Scientist: The target is the phosphate ABC transporter substrate-binding protein of Pseudoalteromonas xiamenensis, or possibly one domain of it: MLLSMSPAVSAEVAVIVHPSNNVALDKAEIERIFLGKSKAFSSGETAIPTNLAAGAATRSEFEDKVLGRTSAQVNAYWAKLVFTGKGTKPKELDSDGQVTEFVAGNVGAIAYVAASSVTGNVKVVATF

The starting design is a 64-residue minibinder: EEERRYEAERNFRFFQRLFDEDDFDDEDEEELRRRARERFERLKQEDEEYYEDFLDFMREYFPQ

The predicted pose of the binder on its target:
């Protein structure tokens, strides 16, 4: 029996890319990029996933809504890949402002911010 | 020192148990587990102070 069908309302998370990036992305593709399972967009452009620093509320929202994983699970995933030499962690930045600046300056960047933090110099490809 | 070596072995056993959590990882967990054991054993053979780097790695991912 499901005790509640309605999740608590939370701030939307916007997934953003460089404005020149015209790819369409669904949740599954975003997930593959952020877990290091896909290294490029369908265009062939190298994808550069970028995280907020650990502990950021928006990061936890992204991990839950998009990756379907707790922060602990994501952390354990990367520990396994890094120690075995099968991947490297995405870049980390300390604020939504730093994220939007990085994405605006790097054609292959893909990241997320609180939807309220989106600026006109980045392109939103999904909200969650 | 002996306590640091013991701590590293205990932490590695914890780390290995993470490979038993297969509900979200699409990679071949058995192969990753084998690679992890090989790397840990190689570090022990090649570096008398291997526990320093390994414990630093563990603190980065699993702060206590």
């Amino acid at each position: 029996m499901l005790l509640s069908m309605s999740p608590a309302v939370s701030a939307e998370v916007a997934v953003i890319v460089h404005p020149s990036n015209n790819v369409a992305l669904d949740k599954a593709e975003i997930e593959r990029i952020f877990l290091g399972k896909s290294k490029a967009f369908s265009s062939g452009e190298t994808a550069i996933p970028t995280n907020l620093a650990a502990g950021a509320a928006t990061r936890s929202e992204f991990e839950d809504k998009v990756l379907g994983r707790t922060s602990a699970q994501v952390n354990a995933y990367w520990a396994k890949l890094v120690f075995t030499g099968k991947g490297t962690k995405p870049k980390e930045l300390d604020s939504d402002g730093q994220v939007t600046e990085f994405v605006a300056g790097n054609v292959g960047a893909i990241a997320y911010v609180a939807a309220s933090s989106v600026t006109g110099n980045v392109k939103v490809v999904a909200t969650f | 020192e002996e306590e640091r070596r013991y701590e590293a072995e205990r932490n590695f056993r914890f780390f290995q148990r993470l490979f038993d959590e297969d509900d979200f990882d699409d990679e071949d967990e058995e192969e990753l587990r084998r690679r992890a054991r090989e790397r840990f054993e190689r570090l022990k053979q090649e570096d008398e102070e291997y526990y320093e780097d390994f414990l630093d790695f563990m603190r980065e991912y699993f702060p206590q």

Where do they meet?

Colleague: Mainly along the target's helical stretch from Gln73 to Thr84, which exposes Tyr77, Ala79, Lys80 and Phe83. The target's Leu35 is nearby, as are its positively charged loop residues Lys37, Arg69, Lys86 and Lys89. All structures and outcomes here come from computation, not experiment.

Scientist: The first trial is p.Phe54Gln. The binder's Phe54, in helix 3, rests against target Phe83. How does the swap alter the interaction?

Colleague: The predicted interaction is greatly diminished, and no reliable bound arrangement emerges. Polar glutamine is probably a poor substitute for a ring covering an exposed hydrophobic side chain.

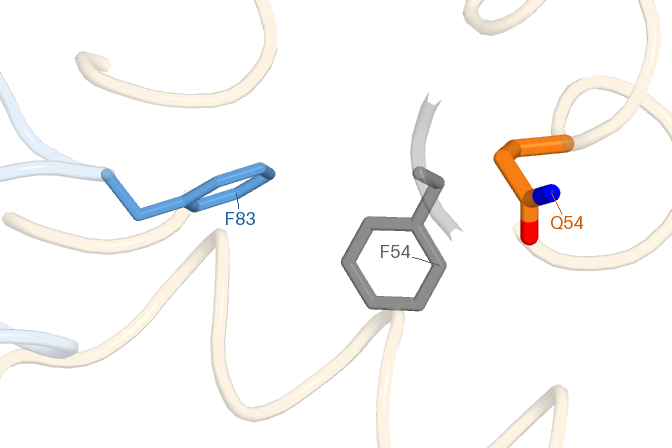
The p.Phe54Gln swap beside target Phe83, overlaid on the earlier pose, with the old side chain gray, the new one orange and target residues blue. In every panel, a dashed line is a polar contact in that particular model; the discussion ignores those that don't recur across predictions.

Scientist: In p.Phe24Leu + p.Phe57Ala + p.Glu60Arg, loop residue Phe24 touches target Arg69 and Tyr77. In helix 3, Phe57 meets target Ala79, Val82 and Phe83, and Glu60 pairs with target Lys89. Does the variant match the starting design?

Colleague: Its predicted binding falls far short, with no dependable pose. Two rings disappear and an attraction to lysine becomes a potential repulsion, but the effects cannot be separated.

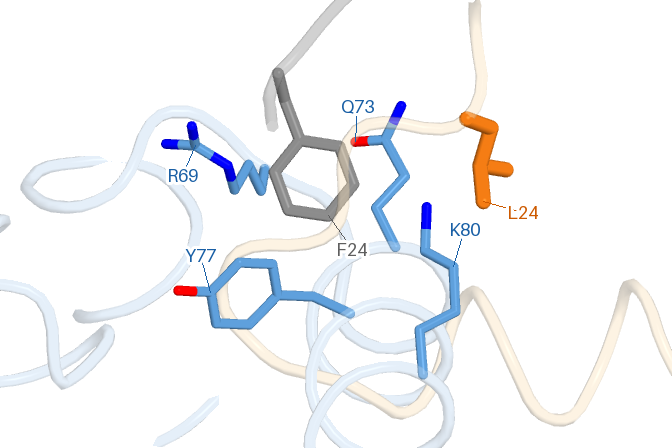
The p.Phe24Leu swap, overlaid on the earlier pose, with target Arg69, Gln73, Tyr77 and Lys80.

Scientist: Binder Phe15, in helix 1, lies against target Ala79, Lys80 and Phe83. Is p.Phe15Gln a weaker or stronger partner?

Colleague: Much weaker, the prediction suggests, and its placement is uncertain. Glutamine presumably cannot replace a broad ring spanning a methyl group, a lysine's hydrocarbon stem and another ring.

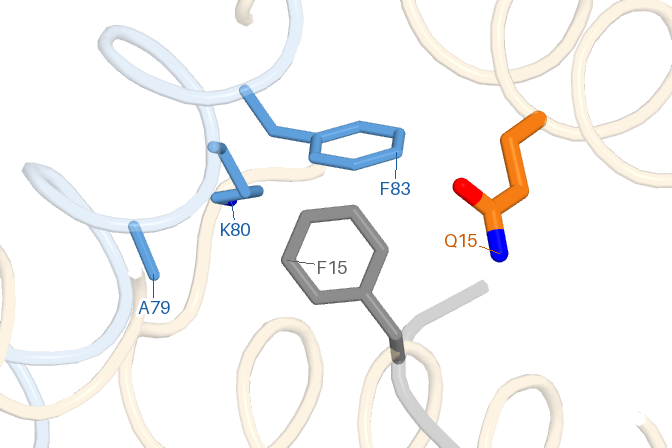
The p.Phe15Gln swap, overlaid on the earlier pose, with target Ala79, Lys80 and Phe83.

Scientist: One turn along, binder Phe19 also leans on target Lys80. Is p.Phe19Gln tolerated without loss of affinity?

Colleague: No, predicted affinity drops sharply, and there is no trustworthy pose. Glutamine could hydrogen-bond to the lysine's tip, so the loss suggests that nonpolar cover for its stem, or support for the binder's fold, matters more.

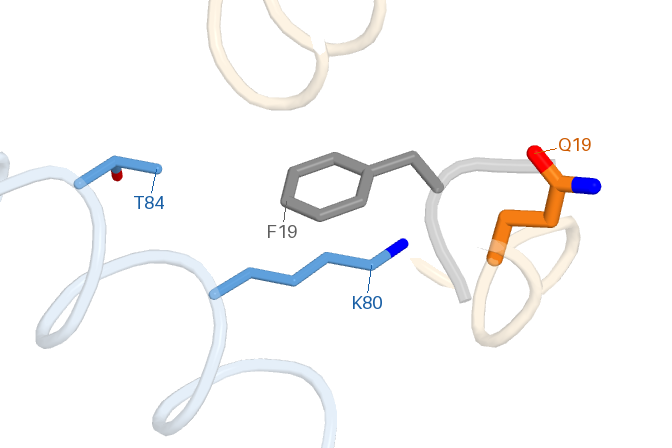
The p.Phe19Gln swap with target Lys80 and Thr84.

Scientist: Binder Ala36, in helix 2, touches target Phe83. What does p.Ala36Leu do to the interaction?

Colleague: It is greatly diminished in the prediction, which settles on no clear pose. Leucine is more hydrophobic but also bulkier, and it probably fills space that the target's ring needs.

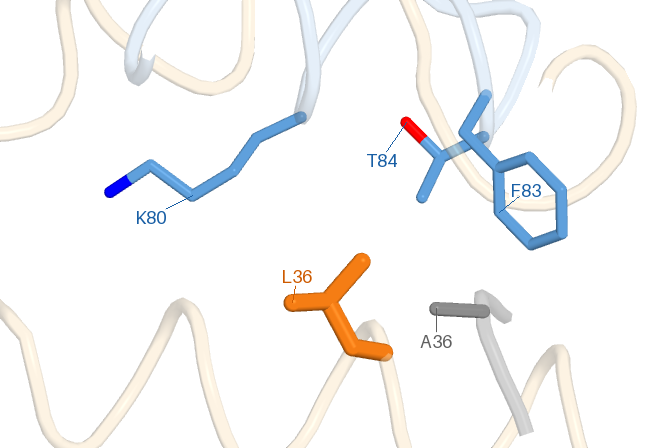
The p.Ala36Leu swap, overlaid on the earlier pose, with target Lys80, Phe83 and Thr84.

Scientist: Now p.Phe24Tyr adds a hydroxyl to the binder ring touching target Arg69 and Tyr77. Does it retain, exceed or fall short of the starting design's binding?

Colleague: It roughly retains the predicted binding, so the starting design stays. Tyr24 makes no lasting contact with the target, which suggests that the old ring's contacts are dispensable here.

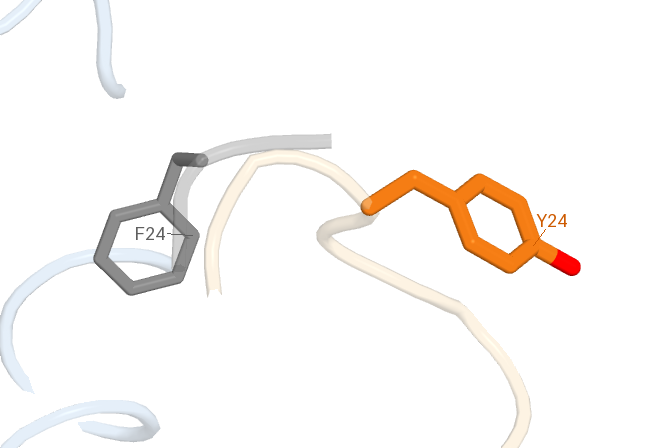
The p.Phe24Tyr swap, with the old binder overlaid on the new pose and no target residue near enough to draw.

Scientist: Consider p.Leu32Arg + p.Arg35Glu + p.Phe62Gly. In helix 2, Leu32 touches target Thr84 and Lys86, while Arg35 touches that threonine and sits near that like-charged lysine. Phe62, in the binder's tail, covers target Ala76 and Ala79. Weaker or stronger?

Colleague: Far weaker, by prediction, with no convincing pose. Glu35 might suit the lysine, but Arg32 brings another positive charge and glycine removes a ring. No single swap can be blamed.

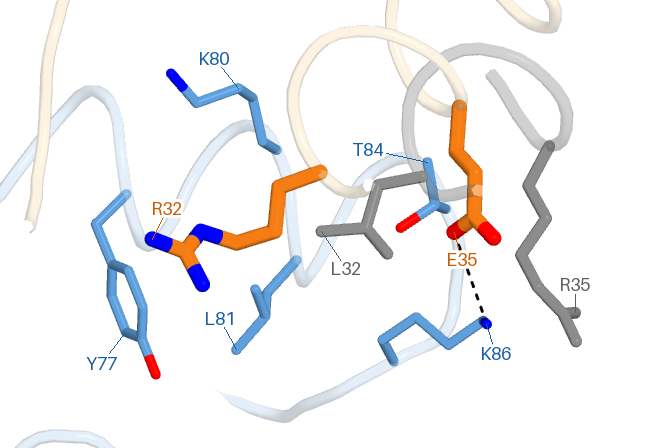
The p.Leu32Arg and p.Arg35Glu swaps with target Tyr77, Lys80, Leu81, Thr84 and Lys86.

Scientist: Is p.Phe62Glu tolerated alone, replacing that ring over target Ala76 and Ala79?

Colleague: No, much of the predicted affinity is lost, along with a definite pose. Alanines offer a carboxylate no charged partner, so this patch likely needs nonpolar cover. That would fit the glycine variant too.

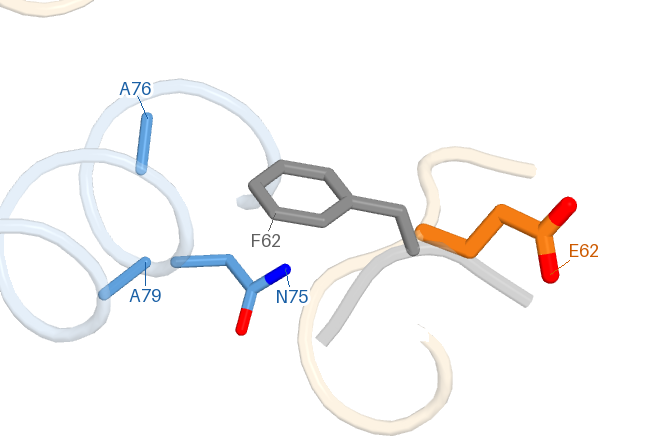
The p.Phe62Glu swap with target Asn75, Ala76 and Ala79.

Scientist: Binder Asp53, in helix 3, has no stable contact with the target. How does p.Asp53Glu affect the interaction?

Colleague: The predicted interaction is enhanced, making this the best design so far. Glu53 also stays clear of the target. Elsewhere, binder Leu18 gains packing against target Lys80, Phe19 reaches target Thr84, and Asp23 forms a backbone hydrogen bond with target Lys37, while Phe24 leaves target Arg69. Glutamate favors helices more than aspartate does, so it may steady the helix carrying Phe54 and Phe57.

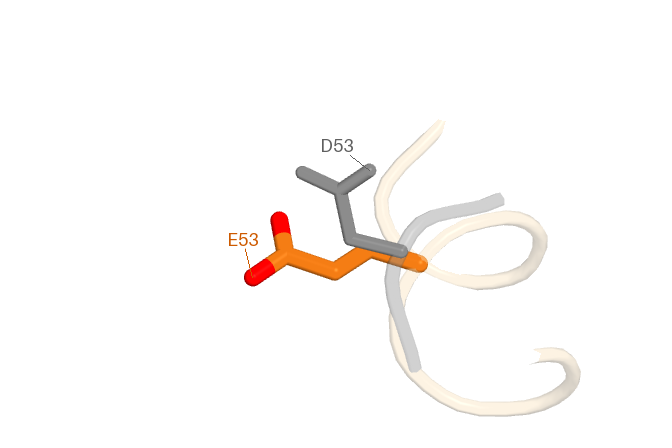
The p.Asp53Glu swap, with no target residue near enough to draw.

Scientist: With Glu53 carried forward, take p.Phe14Glu. Binder Phe14, in helix 1, makes no consistent target contact. Does the variant keep up with the best design so far?

Colleague: It falls far short in predicted binding. Glu14 makes no steady contact either, so the contacts do not explain it. Perhaps the ring supports the binder's own structure.

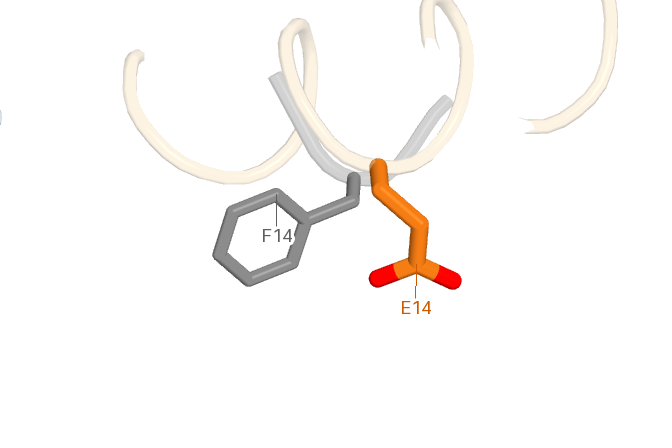
The p.Phe14Glu swap, with no target residue in drawing range.

Scientist: Next is p.Glu1Ser + p.Asp23Pro + p.Leu43Met. Binder Glu1 has no steady target contact. Loop residue Asp23 has that bond to target Lys37, salt bridges to target Arg69 and Lys80, and packing against target Tyr77. Leu43, in helix 2, touches target Phe83. A weaker or stronger partner?

Colleague: Stronger, the prediction indicates, and it becomes the best design so far. Neither Ser1 nor Pro23 holds a target contact, Met43 still meets Phe83, and binder Glu29 regains a salt bridge to target Lys80. Proline may stiffen the loop, or flexible methionine may fit the ring better, but neither is tested alone.

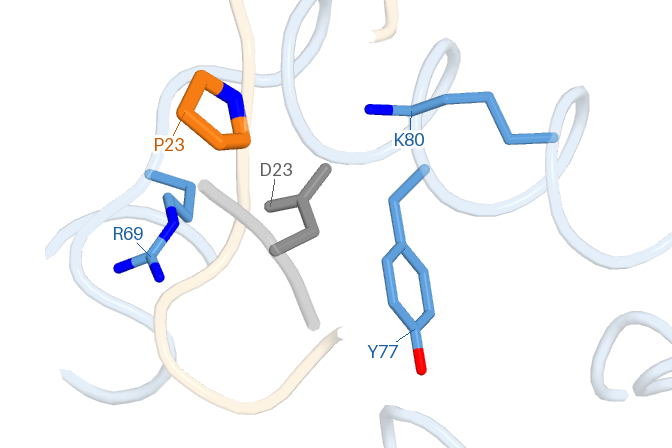
The p.Asp23Pro swap with target Arg69, Tyr77 and Lys80.

Scientist: Building on those swaps, is p.Tyr50Phe tolerated? Binder Tyr50 sits in helix 3 without a regular target contact.

Colleague: No, predicted affinity is lost. Phe50 also stays off the target, so the contacts give no reason. The hydroxyl may serve a purpose within the binder.

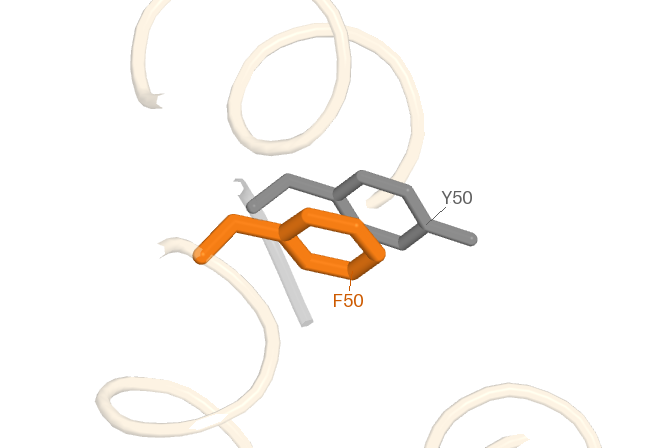
The p.Tyr50Phe swap, with no target residue close enough to show.

Scientist: For p.Leu18His + p.Phe24Gln + p.Arg39Lys, Leu18 in helix 1 has a backbone hydrogen bond with target Lys80, and Phe24 now touches target Leu35, Arg69 and Tyr77. Arg39, in helix 2, lies against target Phe83 and hydrogen-bonds to its backbone. How does the interaction change?

Colleague: It is predicted to be greatly diminished. His18 touches target Ala76 instead, Gln24 hydrogen-bonds to Arg69, and Lys39 keeps both of the arginine's contacts. Binder Phe12 also reaches Phe83, and binder Asp25 pairs with Lys80. These new contacts may not repay the loss of two hydrophobic side chains, though the cause is not isolated.

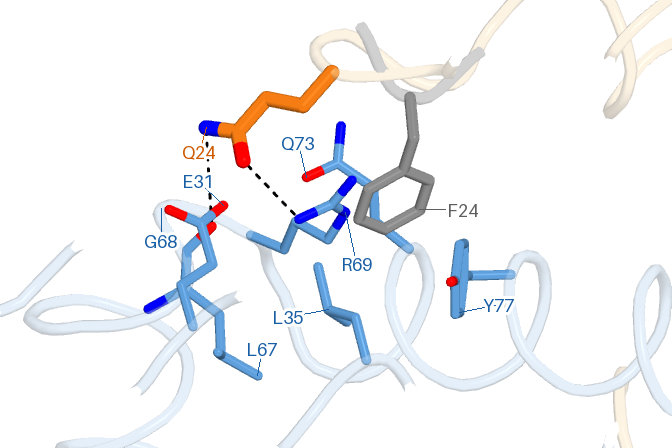
The p.Phe24Gln swap with target Glu31, Leu35, Leu67, Gly68, Arg69, Gln73 and Tyr77.

Scientist: What about p.Phe15Tyr + p.Phe24Ser + p.Glu29Asn? Phe15 covers target Ala79, Lys80 and Phe83, Phe24 has the contacts just described, and Glu29, in helix 2, pairs with that lysine. Does it retain the binding of the best design so far?

Colleague: It falls short in the prediction. Tyr15 keeps the packing and adds a hydrogen bond to the backbone of Ala79. However, Ser24 loses touch with the target, Asn29 only grazes Lys80, and binder Leu18 loses its bond to that lysine. A looser hold on Lys80 is one plausible cause.

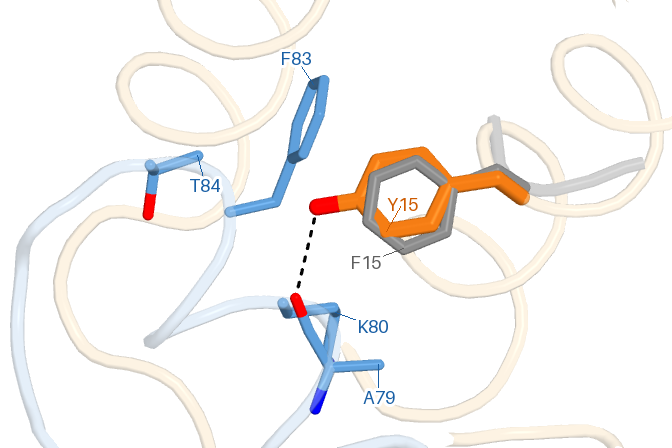
The p.Phe15Tyr swap with target Ala79, Lys80, Phe83 and Thr84.

Scientist: In p.Asp26His + p.Glu29Ala + p.Tyr61Phe, loop residue Asp26 pairs with target Lys37, and Glu29 with target Lys80. Tyr61, in helix 3, has a backbone hydrogen bond with target Asn75 and touches target Trp78, Ala79, Val82 and Lys89. Is this partner weaker or stronger?

Colleague: Much weaker, it appears from the prediction, and no pose is credible. Removing two acids that face lysines could account for it, although the missing hydroxyl may contribute.

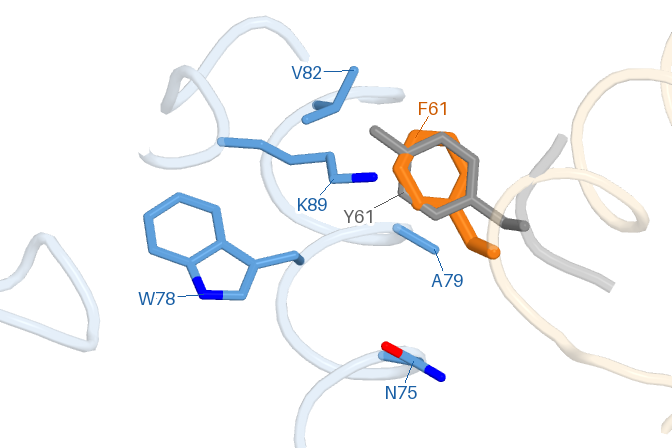
The p.Tyr61Phe swap with target Asn75, Trp78, Ala79, Val82 and Lys89.

Scientist: Binder Glu60 now only brushes target Lys89. Is p.Glu60Asp tolerated?

Colleague: Yes, with predicted affinity about unchanged, so the best design so far stands. The shorter Asp60 has no steady target contact, suggesting that this marginal pairing contributes little.

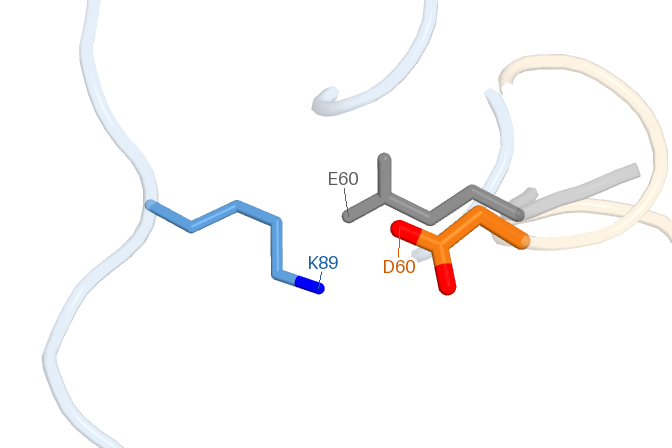
The p.Glu60Asp swap with target Lys89.

Scientist: Take p.Glu27Asp + p.Ala36Leu + p.Arg39Tyr. Binder loop residue Glu27 has no persistent target contact, while Ala36 and Arg39 both touch target Phe83, the arginine also bonding to its backbone. What happens to the interaction?

Colleague: The modelled interaction is greatly diminished, with no secure pose. Leu36 alone was very damaging in the starting design, so crowding at Phe83 could suffice. That leaves the other swaps hard to judge.

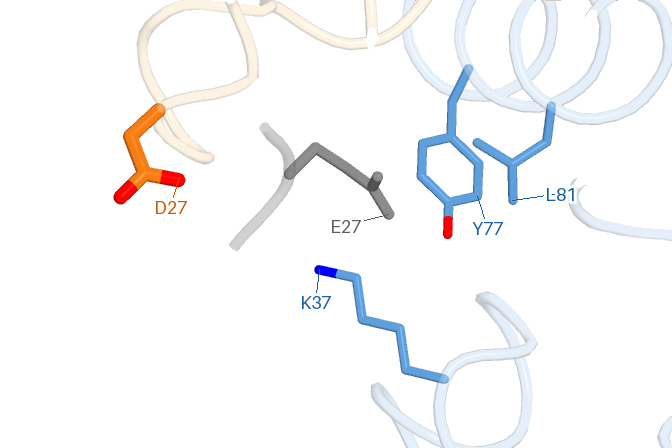
The p.Glu27Asp swap, overlaid on the earlier pose, with target Lys37, Tyr77 and Leu81.

Scientist: In p.Phe15Tyr + p.Arg35Tyr + p.Phe57Gln, Phe15 covers target Ala79, Lys80 and Phe83, Arg35 lies against target Thr84 and Lys86, and Phe57 touches target Ala79 and Phe83. How does it compare with the best design so far?

Colleague: Its predicted binding falls far short, and its position is unresolved. Tyr15 kept its packing in an earlier variant, so losing the Phe57 ring is a reasonable suspect, but any of the swaps could contribute.

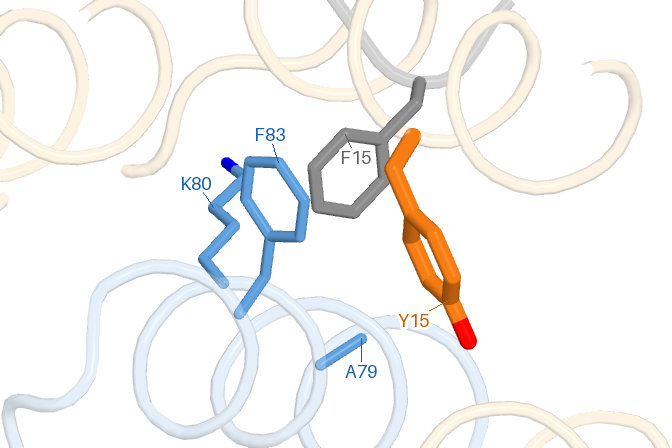
The p.Phe15Tyr swap with target Ala79, Lys80 and Phe83.

Scientist: Which design comes out best overall?

Colleague: The one carrying p.Glu1Ser + p.Asp23Pro + p.Leu43Met + p.Asp53Glu, which is predicted to bind far better than the start, with a confidently modelled interface: SEERRYEAERNFRFFQRLFDEDPFDDEDEEELRRRARERFERMKQEDEEYYEEFLDFMREYFPQ

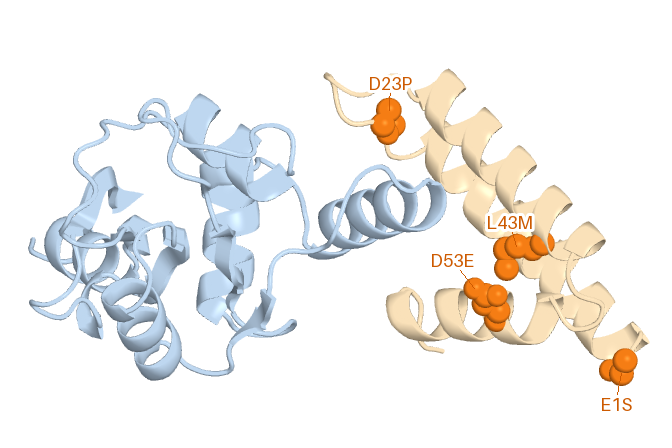
The final complex, with the target pale blue, the binder pale orange and side chains that differ from the start as orange spheres.

Scientist: So what does this target want from a binder?

Colleague: The predictions favor a close-fitting nonpolar cradle around target Phe83 and Ala79. Single swaps support aromatic rings at binder positions 15, 19, 54 and 62, and a small residue at 36. Binder Met43, Phe57, Tyr61 and Leu32 extend the packing, while Arg39 bonds to the target's backbone, though none of these is tested alone.

At the edges, the predictions favor keeping binder Asp26 and Glu29 opposite target Lys37 and Lys80, again on evidence from combined swaps. There is some latitude at binder position 24, which accepts tyrosine, and position 60, which accepts aspartate. Away from the interface, they favor helix-friendly Glu53 and keeping Phe14 and Tyr50. They argue against replacing the central rings with glutamine or glutamate, adding bulk at position 36, or assuming that a residue is free to change because it does not touch the target.